# Tuning a nanobody against a Legionellales lipase

An aspartate sits on a loop of this Legionellales lipase, where all three binding loops of a nanobody meet it. Beside it run a strand and a helix bearing a phenylalanine and a lysine. Every structure and effect described here comes from computer prediction, not from measurement.

The target: MSPISISDFRFMWRGKHVEVLKNEHANLLDNIAIHTGKKERALLLLHGFSSSPAVFRALVPSLPNYDTIVCPSLPGHAQNLLAFSQSTYQDWIKASEEFCEKLTKEYKKVDVLGLSLGGVLACHLSEQFALNHLYLLAPALALRININLALKLTTMLKGLGLRYVRNRAGNLRSNTYKELAYRQLPLNSIMQILKLIKSFNYEQPKCPTDLFLGALDEVVDSQKVASLFKDNPQVKIHWLYESAHVLPLDGELDAIIKTVQENFS

The starting nanobody: EVQLVESGGGLVQPGGSLRLSCAASGFDIFFENLSWVRQAPGKGLEWIGRIHNEDDKSYNPSLKSLVTISRDNSKNTLYLQMNSLRAEDTATYYCARAEGGGLKASYWGQGTTVTVSS

Here is the predicted structure of the unmutated complex.
């Protein structure tokens, strides 16, 4: 049995744990699911590492009238730290494929929007499925840290018996919202995302794509990510000069909303 | 069209068991946060339980030994199994979905009535 553990989560801002998650707000950990009943156009939202569907709570109310908007939790997310530690990047890939397959079977057009880890998964889905539009928010295709060194360090710490490190999420500039994330990161989970990023081949989307990058992002190397897409006519790059990593909660969210609305019509 | 339709209600004797169904159409329950709620005559709403998946369920502590929530994704149907029914379990039973993620909107079925009487 893998019950939800509220105490495993914290609201974070700029790397600091600023508030605990209260029982009355446990709905923040639930899947986002909005449906109209029509079968024309769906939007799949993919959240980031150690995060939850709540990262999109500011975005979703301002989205255009998709017939379905869904953000399921990735395996091990929005649950408890043990479940998170036991999840693999292959689980995340397989789940994202299942999410997208269900939508492509039912809806004529499927858009995908992915943040960070969800951005890597969204790129993967764009090669597996015929997507209508792709939105990449600070996709974790290139990190500011050295991945090989981080893997070696994580392996060494695990060998010394450490299992968890403190999570320093909330990489965003606006203080209107805080990022809800796991209070700790299992070393196993860190290894999984690092292995995914290291092994992920350069993927060029085959559908219209809007790439959003925070100029102040301390997690993703926005310049390196931009360089991966600069020659692709399918990709429009949007620099958010006052935003960091958690773009859907940061101060330039309106630019993302406007782009999605314009592409919808 | 999005619909939730409850069924399986009726008259049952104290101590009996009953399984309610909630058939969903217009969306795939795989993505949903689905709940059972009931309302006894003249009373307020009482939350029974919630399911995200078969490994992730929550129940009202006062009811958890008497009820089991399950779903069948292939039939797009949510179930509520109730055992050891008492007169106080007489109510209209609803299935409901919440939008989740900190969103507050919910959508409800029309309900199915259960009467527990000897």

Residues are numbered sequentially along each chain, not by an antibody scheme. Each step makes one swap in the best design so far and is compared with that design.

Step 1. E99->Y changes a binder CDR3 glutamate that rests against target I34 and shares a backbone hydrogen bond with target A33. Here the swap keeps predicted binding about steady, and E99 stays. Tyrosine makes the same contacts, while binder L103 picks up target I32. The bond to A33 needs only the main chain, which may be why such different side chains both serve.

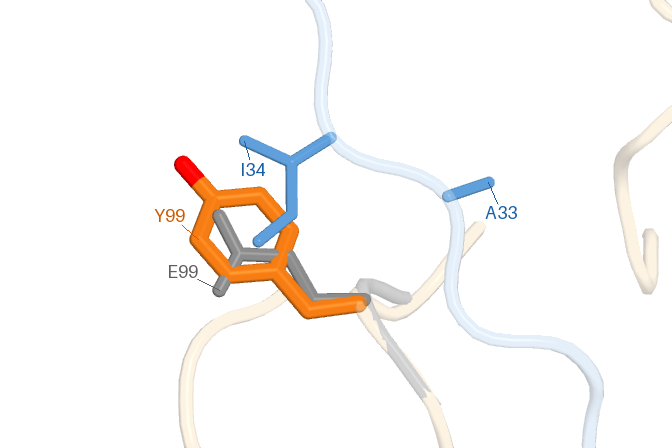
E99->Y beside target A33 and I34, with the old side chain gray, the new one orange and target residues blue. Only one of the repeated predictions is pictured each time, with dashes for its possible hydrogen bonds; the text goes by what most predictions agree on, which may be fewer bonds.

Step 2. G101->Y puts a ring on a binder CDR3 glycine whose backbone bonds to the backbones of target N27 and D30. Following this swap, the nanobody is expected to bind less tightly, so glycine stays. The prediction settles on no reliable arrangement, leaving no new contacts to read. A loop lying this close to the target plausibly has no room for tyrosine.

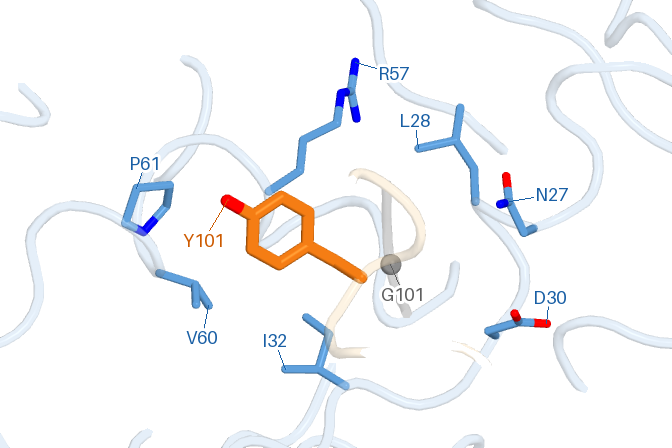
G101->Y with target N27, L28, D30 and I32.

Step 3. G101->S gives the same glycine, next to target N27 and D30, a much smaller side chain. This variant shows a loss in predicted affinity and is set aside. Again its placement is uncertain. Since serine and tyrosine both cost something, the position probably needs either glycine's tiny size or the backbone angles that glycine adopts most easily.

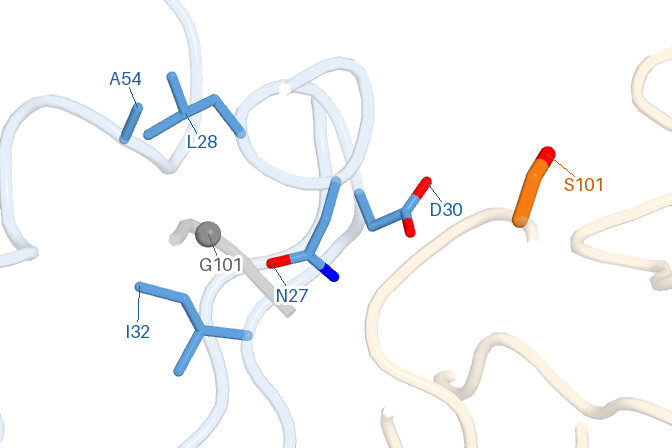
G101->S laid onto the earlier design's pose, near target N27, L28, D30 and A54.

Step 4. L103->V shortens a binder CDR3 leucine that nestles against target I34 and P61. Here the swap lowers predicted binding, and leucine remains. No dependable structure emerges, but valine, shorter and branched nearer the backbone, may fail to reach across this hydrophobic patch.

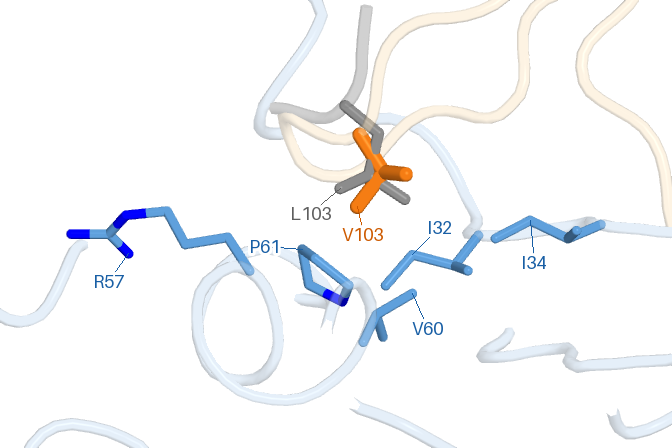
L103->V among target I32, I34, V60 and P61.

Step 5. E32->D removes one carbon from a binder CDR1 glutamate that hydrogen bonds to target H35. With this swap, the nanobody is predicted to bind far more tightly, and it becomes the best design so far. Aspartate keeps the bond and also touches target A33. In CDR3, binder G102 gains a backbone bond with target N27, and binder L103 meets target I32. The shorter acid may let the loops sit more snugly while still holding the histidine.

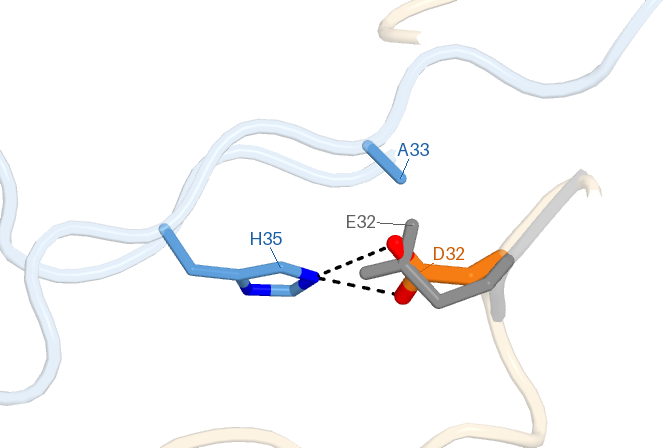
E32->D beside target A33 and H35.

Step 6. F30->W enlarges a binder CDR1 ring lying on the target helix at E98, F99 and K102. The result is a loss in computed affinity, so F30 stays. Tryptophan touches the same three residues, but binder F31 loses target L103, and binder N33 no longer packs against target N31. The bigger ring seems to nudge its neighbors out of place.

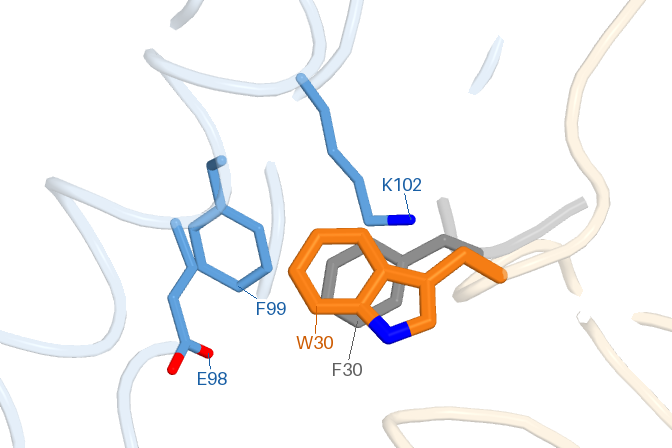
F30->W against target E98, F99 and K102.

Step 7. R97->Q takes the charge from a binder CDR3 arginine that now only grazes target A33 and H35. Here the swap weakens modelled binding and is dropped. Glutamine bonds to the backbone of target A33, and binder H52 gains a bond to target D30, while binder V2 loses touch with target T36. These contacts do not readily explain the decline.

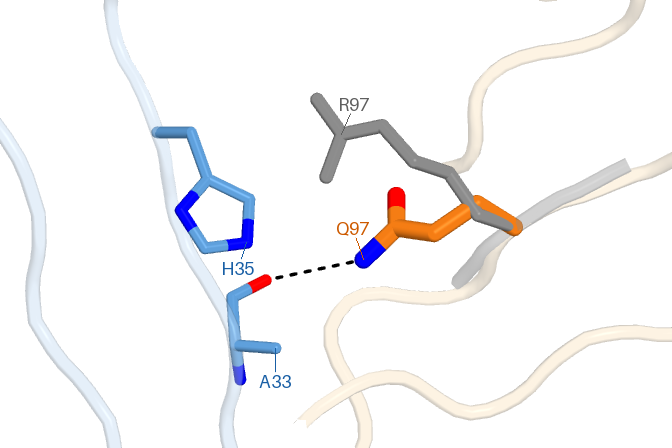
R97->Q near target A33 and H35.

Step 8. H52->R replaces a binder CDR2 histidine that leans on target N31 and hydrogen bonds to it. Following this swap, the nanobody is expected to bind more tightly, and R52 joins D32 in the best design so far. Arginine lies along target D30 and N31, forms a salt bridge with D30, and bonds to the backbones of target L29 and A78. Binder N53 also gains a bond to target N31. A long, positive side chain likely suits this site, where an acid and backbone oxygens are all within reach.

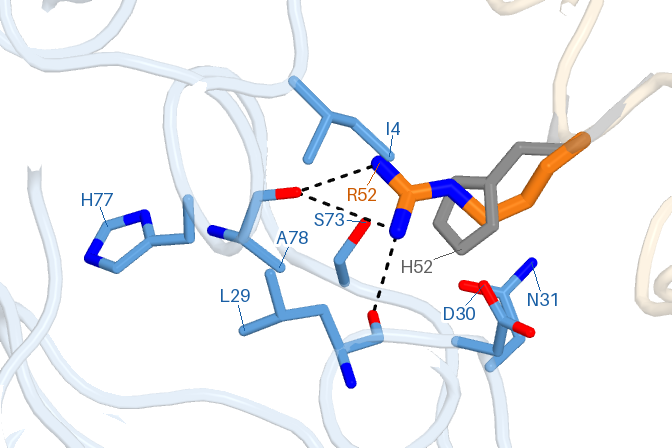
H52->R with target L29, D30, N31 and A78.

Step 9. S58->D places an acid at a binder CDR2 serine that has no lasting contact with the target. The variant shows essentially no change in predicted affinity, so serine stays. Aspartate bonds to target S2, but binder R52 loses its packing against target N31, and binder G102 its bond with target N27. These changes may cancel, or each may matter little.

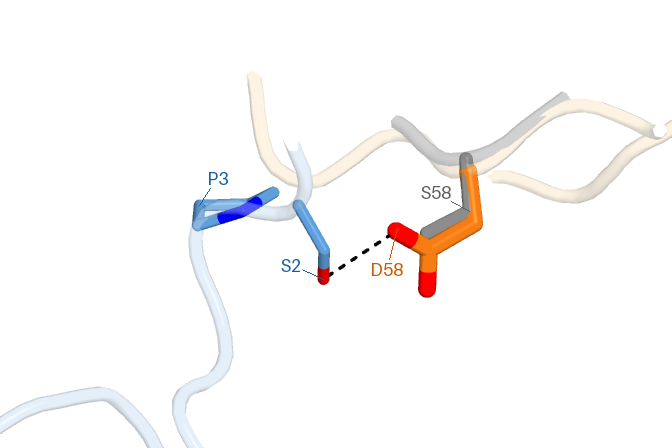
S58->D near target S2 and P3.

Step 10. R52->K exchanges the binder arginine that spans target L29, D30, N31 and A78 for another long, positive residue. Here predicted binding holds about level, and arginine is retained. Lysine keeps the packing and both backbone bonds, though not the salt bridge. That suggests the advantage over histidine comes more from reaching the target backbone than from pairing directly with target D30.

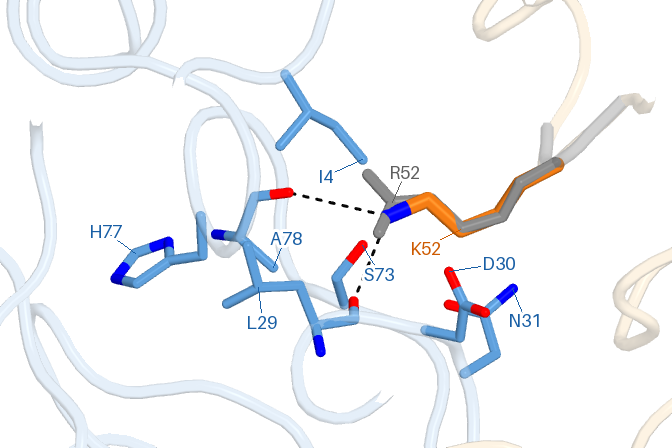
R52->K with target L29, D30, N31 and A78.

Step 11. F31->V trims a binder CDR1 ring tucked among target V70, P72, F99, K102 and L103. After this swap, the nanobody is predicted to bind less tightly, and F31 stays. Valine keeps a backbone bond to target N31 but falls short of target K102 and L103. Although binder D32 gains packing against target H35, binder F30 loses target E98, and binder N33 and N53 each lose a contact with target N31. An underfilled pocket probably loosens the surrounding loops.

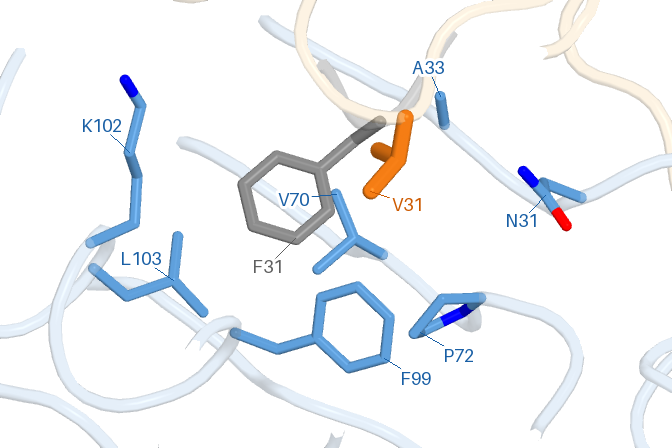
F31->V among target V70, P72, F99, K102 and L103.

Step 12. L103->W puts the largest side chain where the binder's leucine meets target I34 and P61. This variant suffers a large loss in computed affinity and is discarded. Tryptophan leaves both partners and merely brushes target N27. Binder R97 gains a bond to target A33, but binder G101 loses its bond with target N27, and binder V2 and N53 lose contacts too. With valine also disfavored, the patch appears to suit something of leucine's size and shape.

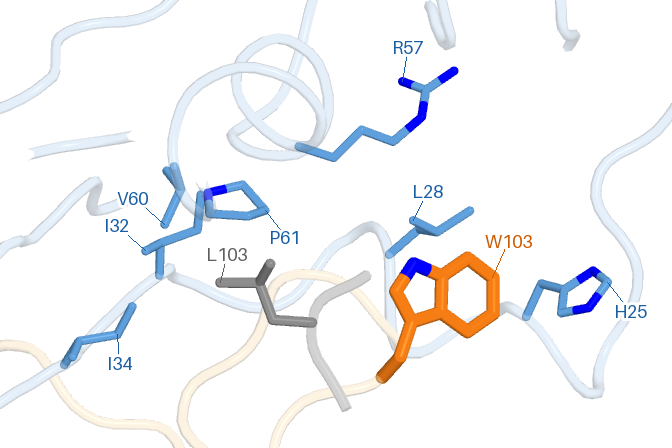
L103->W with target L28, I32, I34 and P61.

Step 13. F27->Y adds a hydroxyl to a binder CDR1 ring resting on target H35. Here the swap reduces predicted binding, so phenylalanine remains. Tyrosine still rests on the histidine, and the contacts offer no explanation. One possibility is that the polar hydroxyl is shielded from water without finding a partner.

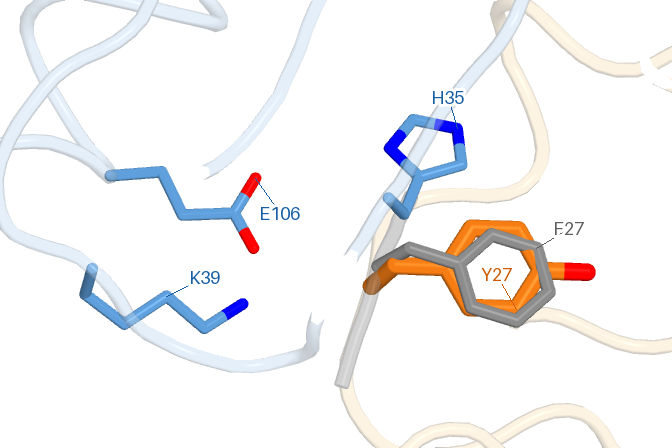
F27->Y near target H35, K39 and E106.

Step 14. S58->W returns to the binder serine with no regular partner on the target, this time adding bulk. Following this swap, the nanobody is expected to bind about as tightly as the best design so far, which stays unchanged. Tryptophan lies against target S2, P3 and I4. Chain ends are often mobile, which could explain why neither aspartate nor tryptophan profits from touching this one.

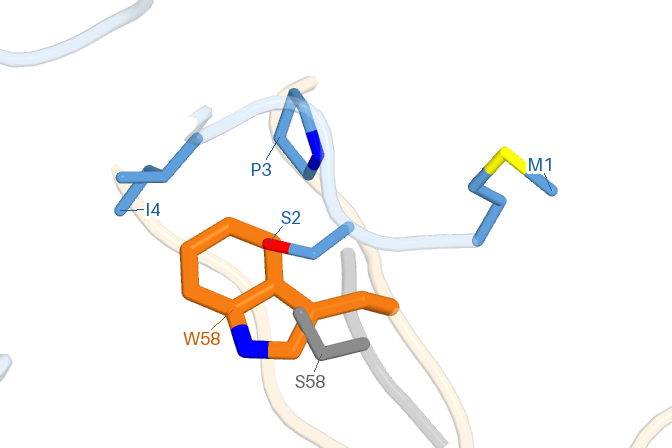
S58->W beside target M1, S2, P3 and I4.

Step 15. F30->Q puts a flexible, polar side chain in place of the binder ring that covers target E98, F99 and K102. The outcome is a large loss in predicted affinity, and F30 is kept. The variant cannot be placed on the target with confidence. Taken with the tryptophan result, this suggests that the helix favors a flat, hydrophobic partner of moderate size.

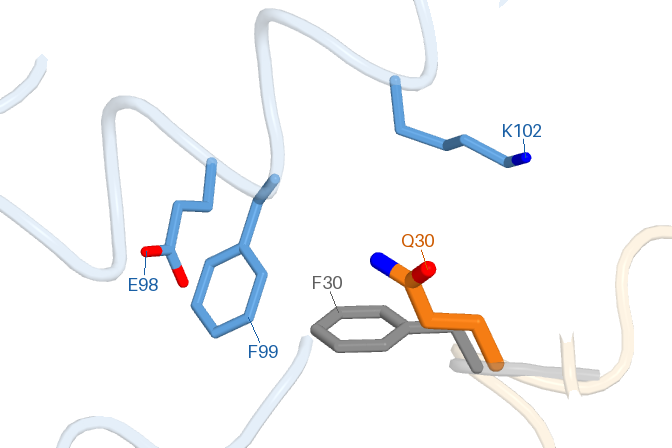
F30->Q with target E98, F99 and K102.

The best design overall carries E32->D and H52->R. Its modelled interface is confident, and its predicted binding is far better than that of the starting nanobody.

The final sequence: EVQLVESGGGLVQPGGSLRLSCAASGFDIFFDNLSWVRQAPGKGLEWIGRIRNEDDKSYNPSLKSLVTISRDNSKNTLYLQMNSLRAEDTATYYCARAEGGGLKASYWGQGTTVTVSS

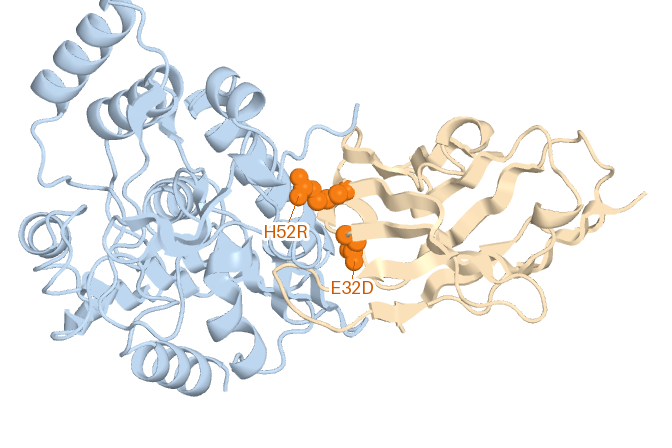
The whole final complex, with the target pale blue, the binder pale orange, and the side chains from E32->D and H52->R as orange spheres.

So what does this lipase want from a binder? In CDR1, the predictions favor phenylalanine at binder positions 27, 30 and 31, lying respectively on target H35, on the helix around target F99, and in the pocket beside that helix. At binder position 32 they strongly prefer aspartate to glutamate as a partner for target H35. In CDR2, they favor a long, positive side chain at 52, arginine or lysine, that reaches the backbones of target L29 and A78. In CDR3, they favor glycine at 101, close against the loop around target D30, and leucine at 103, on target I34 and P61.

The swaps to avoid, by these predictions, are those that give binder 101 a side chain, resize 103, shrink 31, enlarge 30, or add polarity at 27 or 30. Binder R97 is also preferred to glutamate, despite its light contact. Binder positions 58 and 99 tolerate the swaps tried, but the extra contacts those swaps bring yield no predicted gain.